# Editing a nanobody against a Streptomyces PP2C phosphatase

Target, a PP2C family protein-serine/threonine phosphatase from Streptomyces bacillaris (possibly one domain of it): LAYDSGPTANPATTLSRLDRIVQALDGPSMITVVHAVIRRQAPRLWRVTLSNAGHPPPLLIPHDAPPRYLHDLTAPDPPLCVTDAFPRTTFDAVLREGDTLVLYTDGLVETPDTDIGDNLRLLREHTDVLVGRGLPLPTLIRGLLPSVQHRRDDIAVIALQARPEG

Starting nanobody: QVQLQESGGGLVQPGGSLRLSCAASGRVFNIQSMSWFRQAPGKEREFVAVALKVDGEKFYADSVQGRFTVSRDDAKNTVYLQMNSLKPEDTAVYYCAIEIRDDGGDFYDYWGQGTQVTVSS

A model of the two together, with the target as the first chain:
Amino acid sequence: LAYDSGPTANPATTLSRLDRIVQALDGPSMITVVHAVIRRQAPRLWRVTLSNAGHPPPLLIPHDAPPRYLHDLTAPDPPLCVTDAFPRTTFDAVLREGDTLVLYTDGLVETPDTDIGDNLRLLREHTDVLVGRGLPLPTLIRGLLPSVQHRRDDIAVIALQARPEG
Amino acid sequence: QVQLQESGGGLVQPGGSLRLSCAASGRVFNIQSMSWFRQAPGKEREFVAVALKVDGEKFYADSVQGRFTVSRDDAKNTVYLQMNSLKPEDTAVYYCAIEIRDDGGDFYDYWGQGTQVTVSS
Repeated sequence: LAYDSGPTANPATTLSRLDRIVQALDGPSMITVVHAVIRRQAPRLWRVTLSNAGHPPPLLIPHDAPPRYLHDLTAPDPPLCVTDAFPRTTFDAVLREGDTLVLYTDGLVETPDTDIGDNLRLLREHTDVLVGRGLPLPTLIRGLLPSVQHRRDDIAVIALQARPEG
Repeated sequence: QVQLQESGGGLVQPGGSLRLSCAASGRVFNIQSMSWFRQAPGKEREFVAVALKVDGEKFYADSVQGRFTVSRDDAKNTVYLQMNSLKPEDTAVYYCAIEIRDDGGDFYDYWGQGTQVTVSS
């Protein structure tokens, strides 16, 4: 008989708890958040489980395949402070050495005069072009940002890259 | 509660083959991964192979790539490790491990007691 002693906390449960706490403290204020748990499955293999409250779909950049979205546009849970006791969900991804996961706020893909689905397609395609250039990660991320005509204060981008280790 | 039972270990000559089995019993559901690890005397436990639920992916340590094959039979909640072209450095206690996700979505890891594999030189 064998027994391992510790569960890893579910990110969806964590967000549900946070939702209750925030609602109890300040009254209605919409909050978007992604909470991710990363587990090392093998020396060069990680598994990511995340709960997405109101953000656009994360973009996965495999080291050996074209970029793709982790889930479809309609799959995220609502933001915090929008509904009571919403049953929150998770999404899974596998990261191998060299894979990158990009998280971003809707300011990167929402404009008042365009369809968000088209903007998501354009973001994925633009990312594919930049990946094909072999750019270092910081330069790649800068290339995703809009030109000087777009409000940069409304945009945040975070990228996680699986790095080689021993 | 989940119990894991390894079998198939033993003594084999270099170049030989063994097939390890690990059957899970009890409240076994929603298995996310089934893995093999090994530990030689005086060394830290090391990863050998894993079979993931996600897309049925399999992954191997470099030292066993091409020689070992992991597989799972979900109907029997059993993971196998086919070990071919065995070398003396493969001598170790082999452990299976599974990761289960419960109804609330929390992750639990369970480990077997291990089975000895000895490759005599």

The site spans the target's N-terminal stretch around Pro7 to Asn10, strands bearing Arg39, Gln41, Leu45, Arg47, Val94 and Arg96, and nearby loops. Nothing here is tested at the bench: structures and binding outcomes are all computed.

Numbering is sequential along each chain, not an antibody scheme. All edits are in the nanobody, and each design is compared with the working design, the best so far.

## Ser33→Gly, Val54→Lys, Phe59→Tyr, Asp106→Met

Ser33 (CDR1) grazes target Gln41 and Arg47. In CDR2, Val54 and Phe59 pack on target Val94 and Leu45, respectively. Asp106 (CDR3) hydrogen-bonds to the target's Asn10 backbone. What do these edits do?

Result: A large predicted loss, with no reliable pose. Lysine may suit this arginine-rich surface poorly, but no edit is isolated.

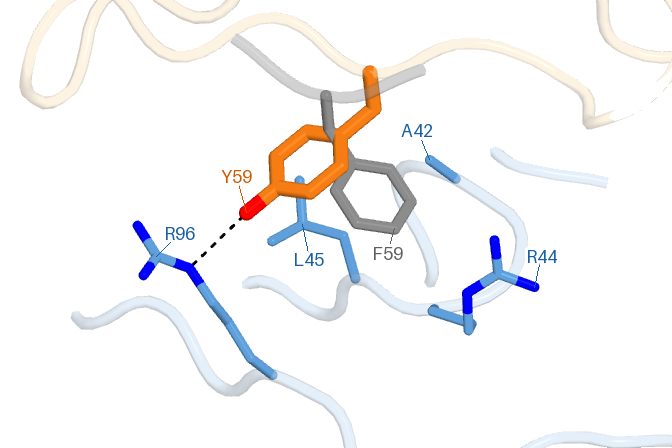
Phe59→Tyr with target Ala42, Arg44, Leu45 and Arg96; close-ups show old side chains gray, new ones orange and target residues blue. Here and below, any dashes link polar atoms that lie close in one sampled model; the discussion ignores those that don't recur across predictions.

## Gly105→Asn, Phe107→Leu

In CDR3, Gly105 brushes target Asn10, while Phe107 pairs backbones with target Thr8 and packs on Thr8 and Thr49. How does this pair fare?

Result: Predicted binding is essentially unchanged, and neither edit is kept. Asn105 makes a backbone hydrogen bond to target Asn10, perhaps offsetting Leu107's much lighter contact.

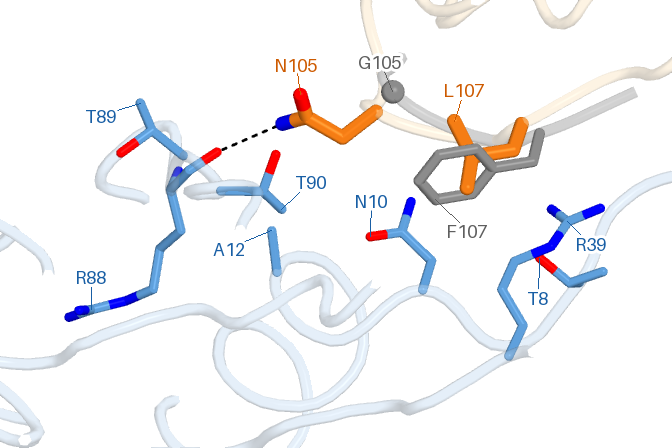
Phe107→Leu and Gly105→Asn near target Thr8, Asn10 and Arg39.

## Ser33→Glu, Gly105→Tyr

Ser33 lightly touches target Gln41 and Arg47, as Gly105 does target Asn10. What happens with larger residues?

Result: The predicted loss is large and the binder's placement uncertain. Either side chain might crowd the interface.

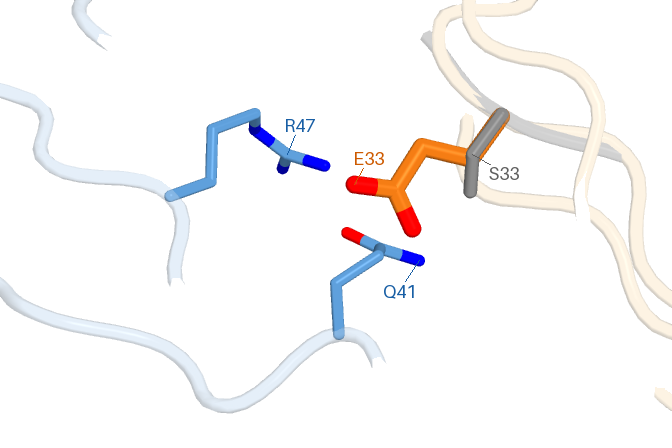
Ser33→Glu overlaid on the earlier pose, with target Gln41 and Arg47.

## Gln32→Arg, Phe59→His, Asp106→Tyr, Phe107→Ile

Gln32 (CDR1) skims target Arg47 and Asp92. Phe59 rests on target Leu45, and Asp106 and Phe107 hold the target's N-terminal stretch. What is the combined effect?

Result: A predicted loss. Without a dependable pose, the contacts cannot explain it.

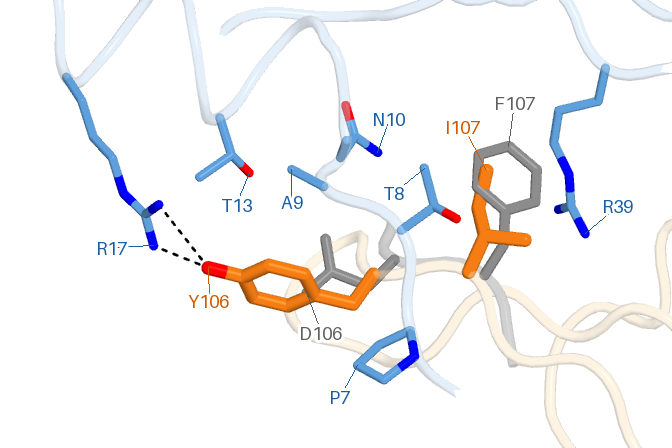
Phe107→Ile and Asp106→Tyr near target Pro7 to Asn10, Arg17 and Arg39.

## Gln32→His, Ser33→Glu, Val50→Thr, Tyr108→Leu

Gln32, Ser33 and Val50 (CDR2) make glancing contacts around target Gln41 and Arg47. Tyr108 (CDR3) packs on target Pro7. Do these replacements help?

Result: They bring a large predicted loss and no trustworthy pose. Glu33 recurs, making it a suspect, though it never appears alone.

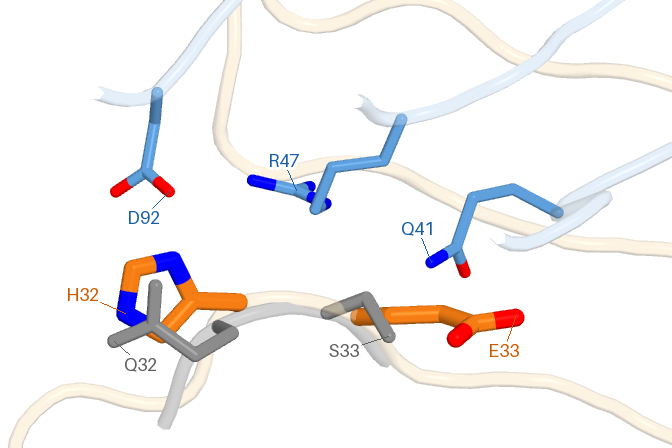
Ser33→Glu and Gln32→His with target Gln41, Arg47 and Asp92.

## Leu52→Val, Phe59→Tyr

In CDR2, Leu52 packs on target Gln41 and Phe59 on target Leu45. What follows from shortening one and adding a hydroxyl to the other?

Result: A predicted gain, making this the working design. Tyr59 keeps its packing and hydrogen-bonds to target Arg96. Val52 makes only light contact, but Glu99 and Phe107 now pack on target Arg39, and Val54 on target Arg47. The smaller residue may let the binder settle closer.

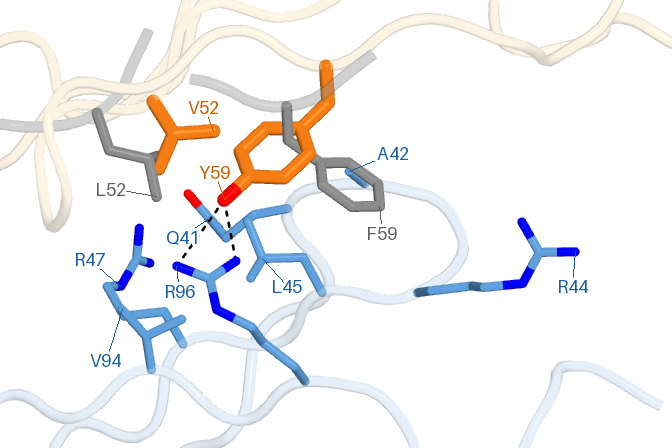
Phe59→Tyr and Leu52→Val among target Gln41, Leu45 and Arg96.

## Asp55→Gln, Asp106→Glu

Asp55 (CDR2) now forms a salt bridge with target Arg96, and Asp106 bonds to the target's Asn10 backbone. How do longer side chains compare?

Result: The model predicts a loss. Both new residues merely graze the target, and Tyr59 loses its bond to target Arg96. The missing polar contacts probably outweigh gains elsewhere.

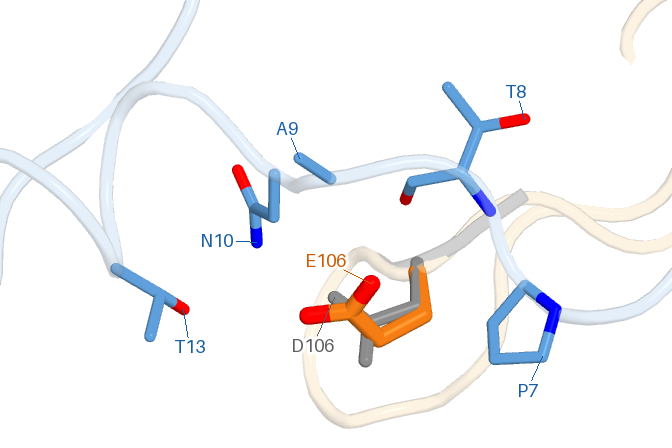
Asp106→Glu beside target Pro7 to Asn10 and Thr13.

## Tyr59→Phe, Arg101→Tyr

Tyr59 packs on target Leu45 and bonds to target Arg96. Arg101 (CDR3) forms a salt bridge with target Asp92. What if both become less polar?

Result: A predicted loss follows. Phe59 packs on target Ala42, Arg44 and Leu45, and Tyr101 on target Asn10 and Thr49. That seems not to repay the lost polar contacts, including those from Gly104 and Asp106 to target Asn10.

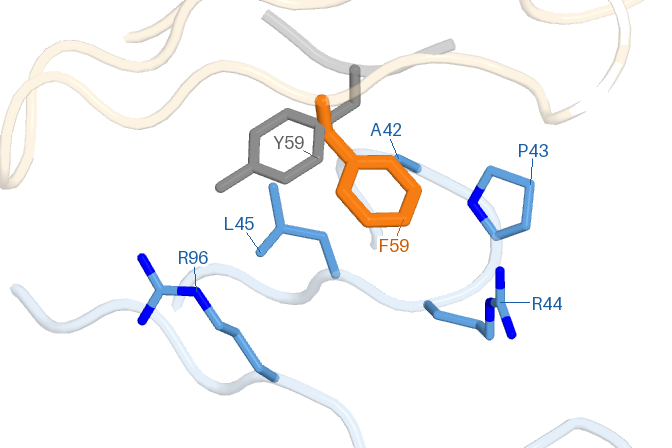
Tyr59→Phe with target Ala42 to Leu45 and Arg96.

## Glu99→Val, Asp109→Asn

Both CDR3 acids form salt bridges with target Arg39, and Glu99 also engages target Arg47 and Gln41. What does neutralizing them do?

Result: The pair gives a large predicted loss and no reliable pose. Their charges likely anchor CDR3 to the arginines.

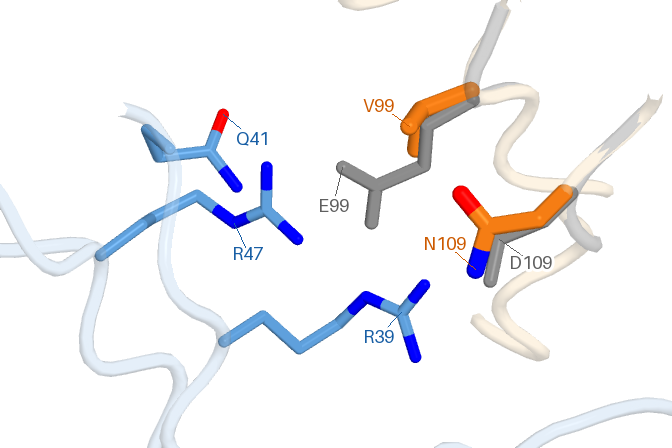
Glu99→Val and Asp109→Asn overlaid on the earlier pose, with target Arg39, Gln41 and Arg47.

## Asp55→Glu, Tyr59→Phe

Asp55 and Tyr59 both contact target Arg96, through a salt bridge and a hydrogen bond. How do close chemical relatives perform?

Result: They give a predicted loss. Glu55 pairs with target Arg68 instead, and Phe59 packs without a hydroxyl. Losing both links to target Arg96 may be the cost.

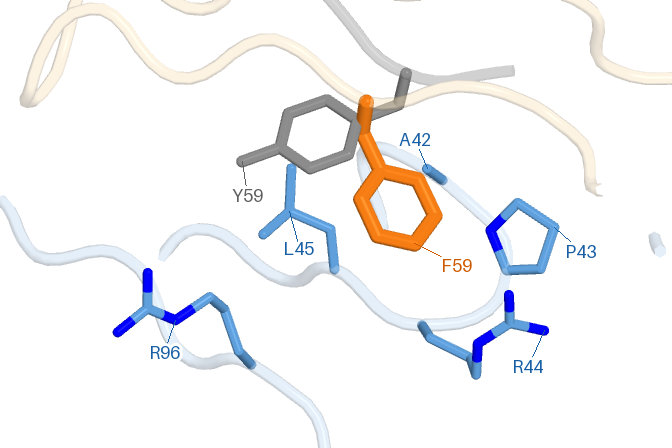
Tyr59→Phe beside target Arg44, Leu45 and Arg96.

## Phe107→Leu, Asp109→Trp

Phe107 packs on target Thr8, Arg39 and Thr49, while Asp109 pairs with that same arginine. What comes of changing both?

Result: A large predicted loss, with placement unresolved. Leu107 is tolerated earlier alongside Asn105, so suspicion leans toward the bulky, uncharged Trp109.

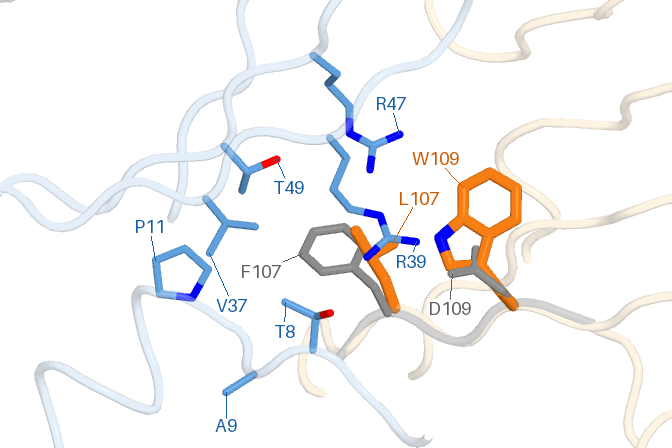
Phe107→Leu and Asp109→Trp overlaid on the earlier pose, near target Thr8, Arg39 and Thr49.

## Ser33→Pro, Tyr59→Phe, Arg101→Glu, Gly104→Ser

Ser33 grazes target Gln41, Tyr59 bonds to target Arg96, and Arg101 pairs with target Asp92. The backbone of Gly104 (CDR3) bonds to target Asn10. How does this set fare?

Result: The model predicts a large loss and finds no convincing pose. Proline could distort CDR1, but the cause remains open.

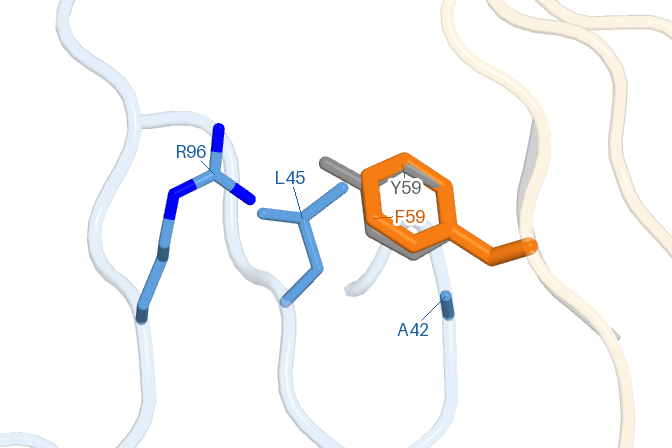
Tyr59→Phe overlaid on the earlier pose, with target Ala42, Leu45 and Arg96.

## Glu57→Val, Gly104→Ser

Glu57 (CDR2) has no consistent target contact, while Gly104 bonds through its backbone to target Asn10. What do valine and serine bring?

Result: A predicted gain, and both edits enter the working design. Val57 packs on target Leu45, Val94 and Arg96, while Ser104 keeps the backbone bond. Ser33 now bonds to target Gln41, and Tyr59 switches its bond to target Arg44. Covering the hydrophobic patch is the likelier benefit.

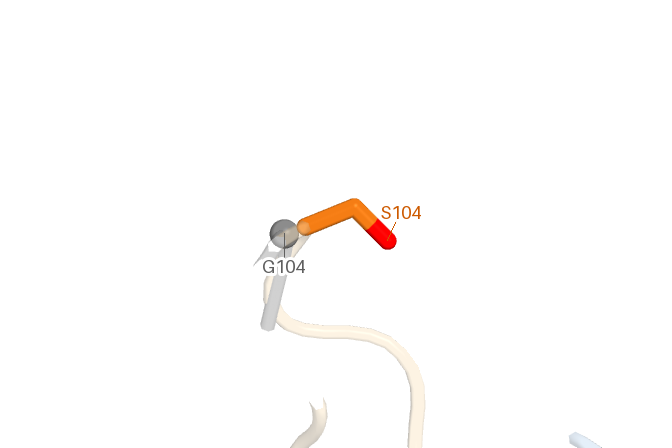
Gly104→Ser, with no target residue near enough to be drawn.

## Val54→Arg, Asp106→Gly

Val54 nestles against target Arg47, Asp92, Ala93 and Val94. Asp106 bonds to the target's Asn10 backbone. What if one grows and the other shrinks?

Result: The predicted loss is large, with no dependable pose. Like lysine earlier, arginine at 54 may crowd the spot and repel target Arg47, though glycine could also loosen CDR3.

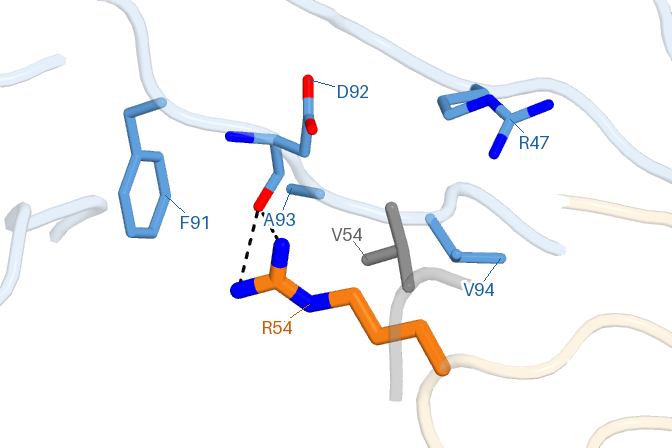
Val54→Arg with target Arg47 and Phe91 to Val94.

## Ser33→Ala, Val52→Leu, Val57→Glu, Tyr59→Phe

Ser33 and Val52 contact target Gln41, Val57 covers target Leu45 and Val94, and Tyr59 bonds to target Arg44. What do three reversions and an alanine do?

Result: Together they cause a large predicted loss. Leu52 and Phe59 still pack, and Glu57 forms a salt bridge with target Arg96. This apparently cannot replace Val57's packing and the hydroxyl bonds from 33 and 59.

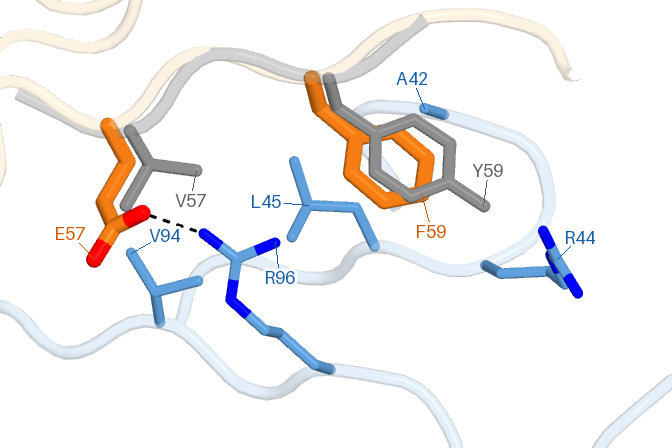
Tyr59→Phe and Val57→Glu with target Arg44, Leu45, Val94 and Arg96.

## Asp55→Glu, Arg101→Glu, Asp106→Tyr, Tyr108→Val

Asp55 now only brushes target Arg68. Arg101 bonds to target Asn10 and Thr90, Asp106 bonds to the target's Asn10 backbone, and Tyr108 packs on target Pro7. What is the net effect?

Result: A predicted gain, so all four join the working design. Glu55 forms a salt bridge with target Arg68 and bonds to the target's Val94 backbone. Glu101 engages target Asn10, and Val108 keeps the proline contact. Tyr106 lies along target Pro7 to Ala9 and bonds to target Arg17. Longer reach and broader packing plausibly help, but Glu55, Glu101 and Tyr106 each appear in earlier losses, so context seems to matter.

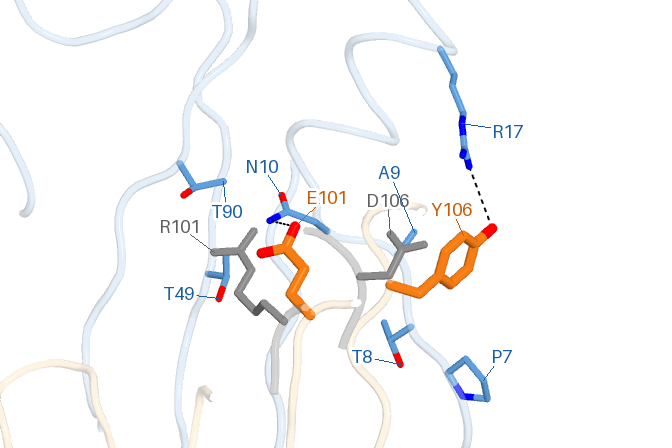
Asp106→Tyr and Arg101→Glu with target Pro7 to Asn10 and Arg17.

## Glu99→Ala, Phe107→Met

Glu99 engages target Arg39, Gln41 and Arg47, while Phe107 packs on target Asn10, Arg39 and Thr49. How do nonpolar substitutes compare?

Result: A large predicted loss leaves the pose uncertain. Removing Glu99's charge is again a likely contributor.

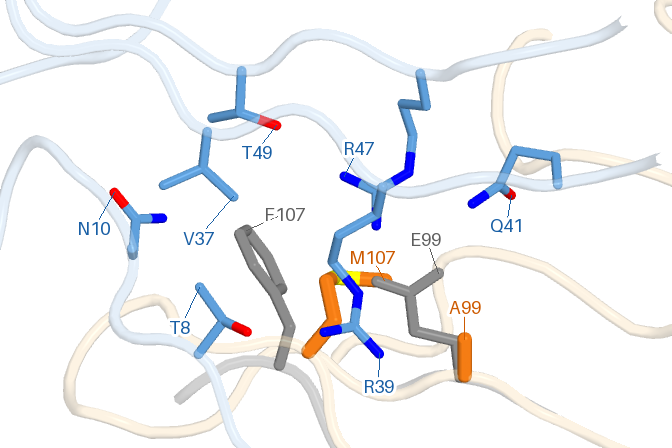
Phe107→Met and Glu99→Ala overlaid on the earlier pose, near target Arg39, Gln41 and Arg47.

## Ser33→Phe, Val57→Thr

Ser33 bonds to target Gln41, and Val57 packs on target Leu45 and Val94. What do an added ring and an added hydroxyl do?

Result: The model predicts a large loss, and the binder shifts. Phe33 packs on target Arg47 and Asp92 to Val94, while Thr57 makes no lasting contact. The ring probably pushes the binder out of its earlier fit.

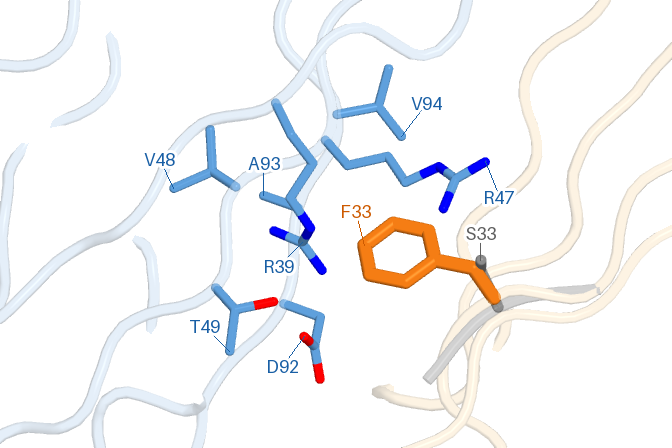
Ser33→Phe with target Arg47 and Asp92 to Val94, the old binder overlaid on the new pose.

## The final design

The best design carries Leu52→Val, Asp55→Glu, Glu57→Val, Phe59→Tyr, Arg101→Glu, Gly104→Ser, Asp106→Tyr and Tyr108→Val. It shows a large predicted gain over the start, with a confidently modelled interface.

Final sequence: QVQLQESGGGLVQPGGSLRLSCAASGRVFNIQSMSWFRQAPGKEREFVAVAVKVEGVKYYADSVQGRFTVSRDDAKNTVYLQMNSLKPEDTAVYYCAIEIEDDSGYFVDYWGQGTQVTVSS

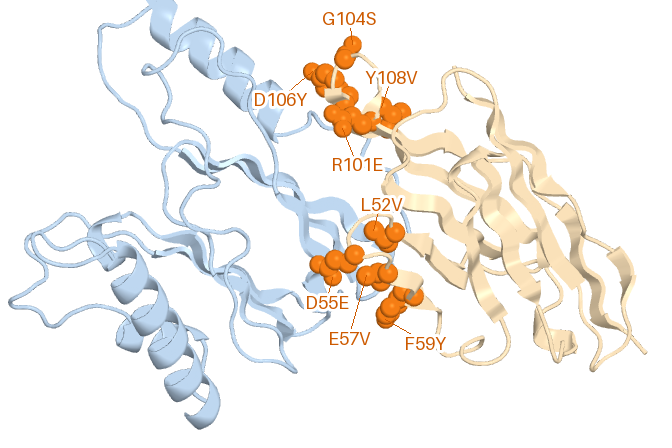
The final complex, target pale blue and binder pale orange, with side chains that differ from the start as orange spheres.

## What this target wants

No edit is tested alone, so these preferences are inferences. The predictions favor acids facing the target's arginines: Glu99 and Asp109 at Arg39, Glu99 also at Arg47, Glu55 at Arg68 and framework Asp62 at Arg44.

They favor compact valines at binder positions 52, 54 and 57, against target Gln41, Leu45 and Val94. Hydroxyls suit 33 and 59, with serine bonding to target Gln41 and tyrosine packing on target Leu45 while reaching an arginine.

Along target Pro7 to Asn10, they favor CDR3 backbone hydrogen bonds supported by aromatic packing from Tyr106 and Phe107. Positions 101 and 108 appear more adaptable.

They argue against neutralizing 99 or 109, placing a long positive side chain at 54, returning to phenylalanine at 59, or replacing Ser33, as every design that does so shows a predicted loss.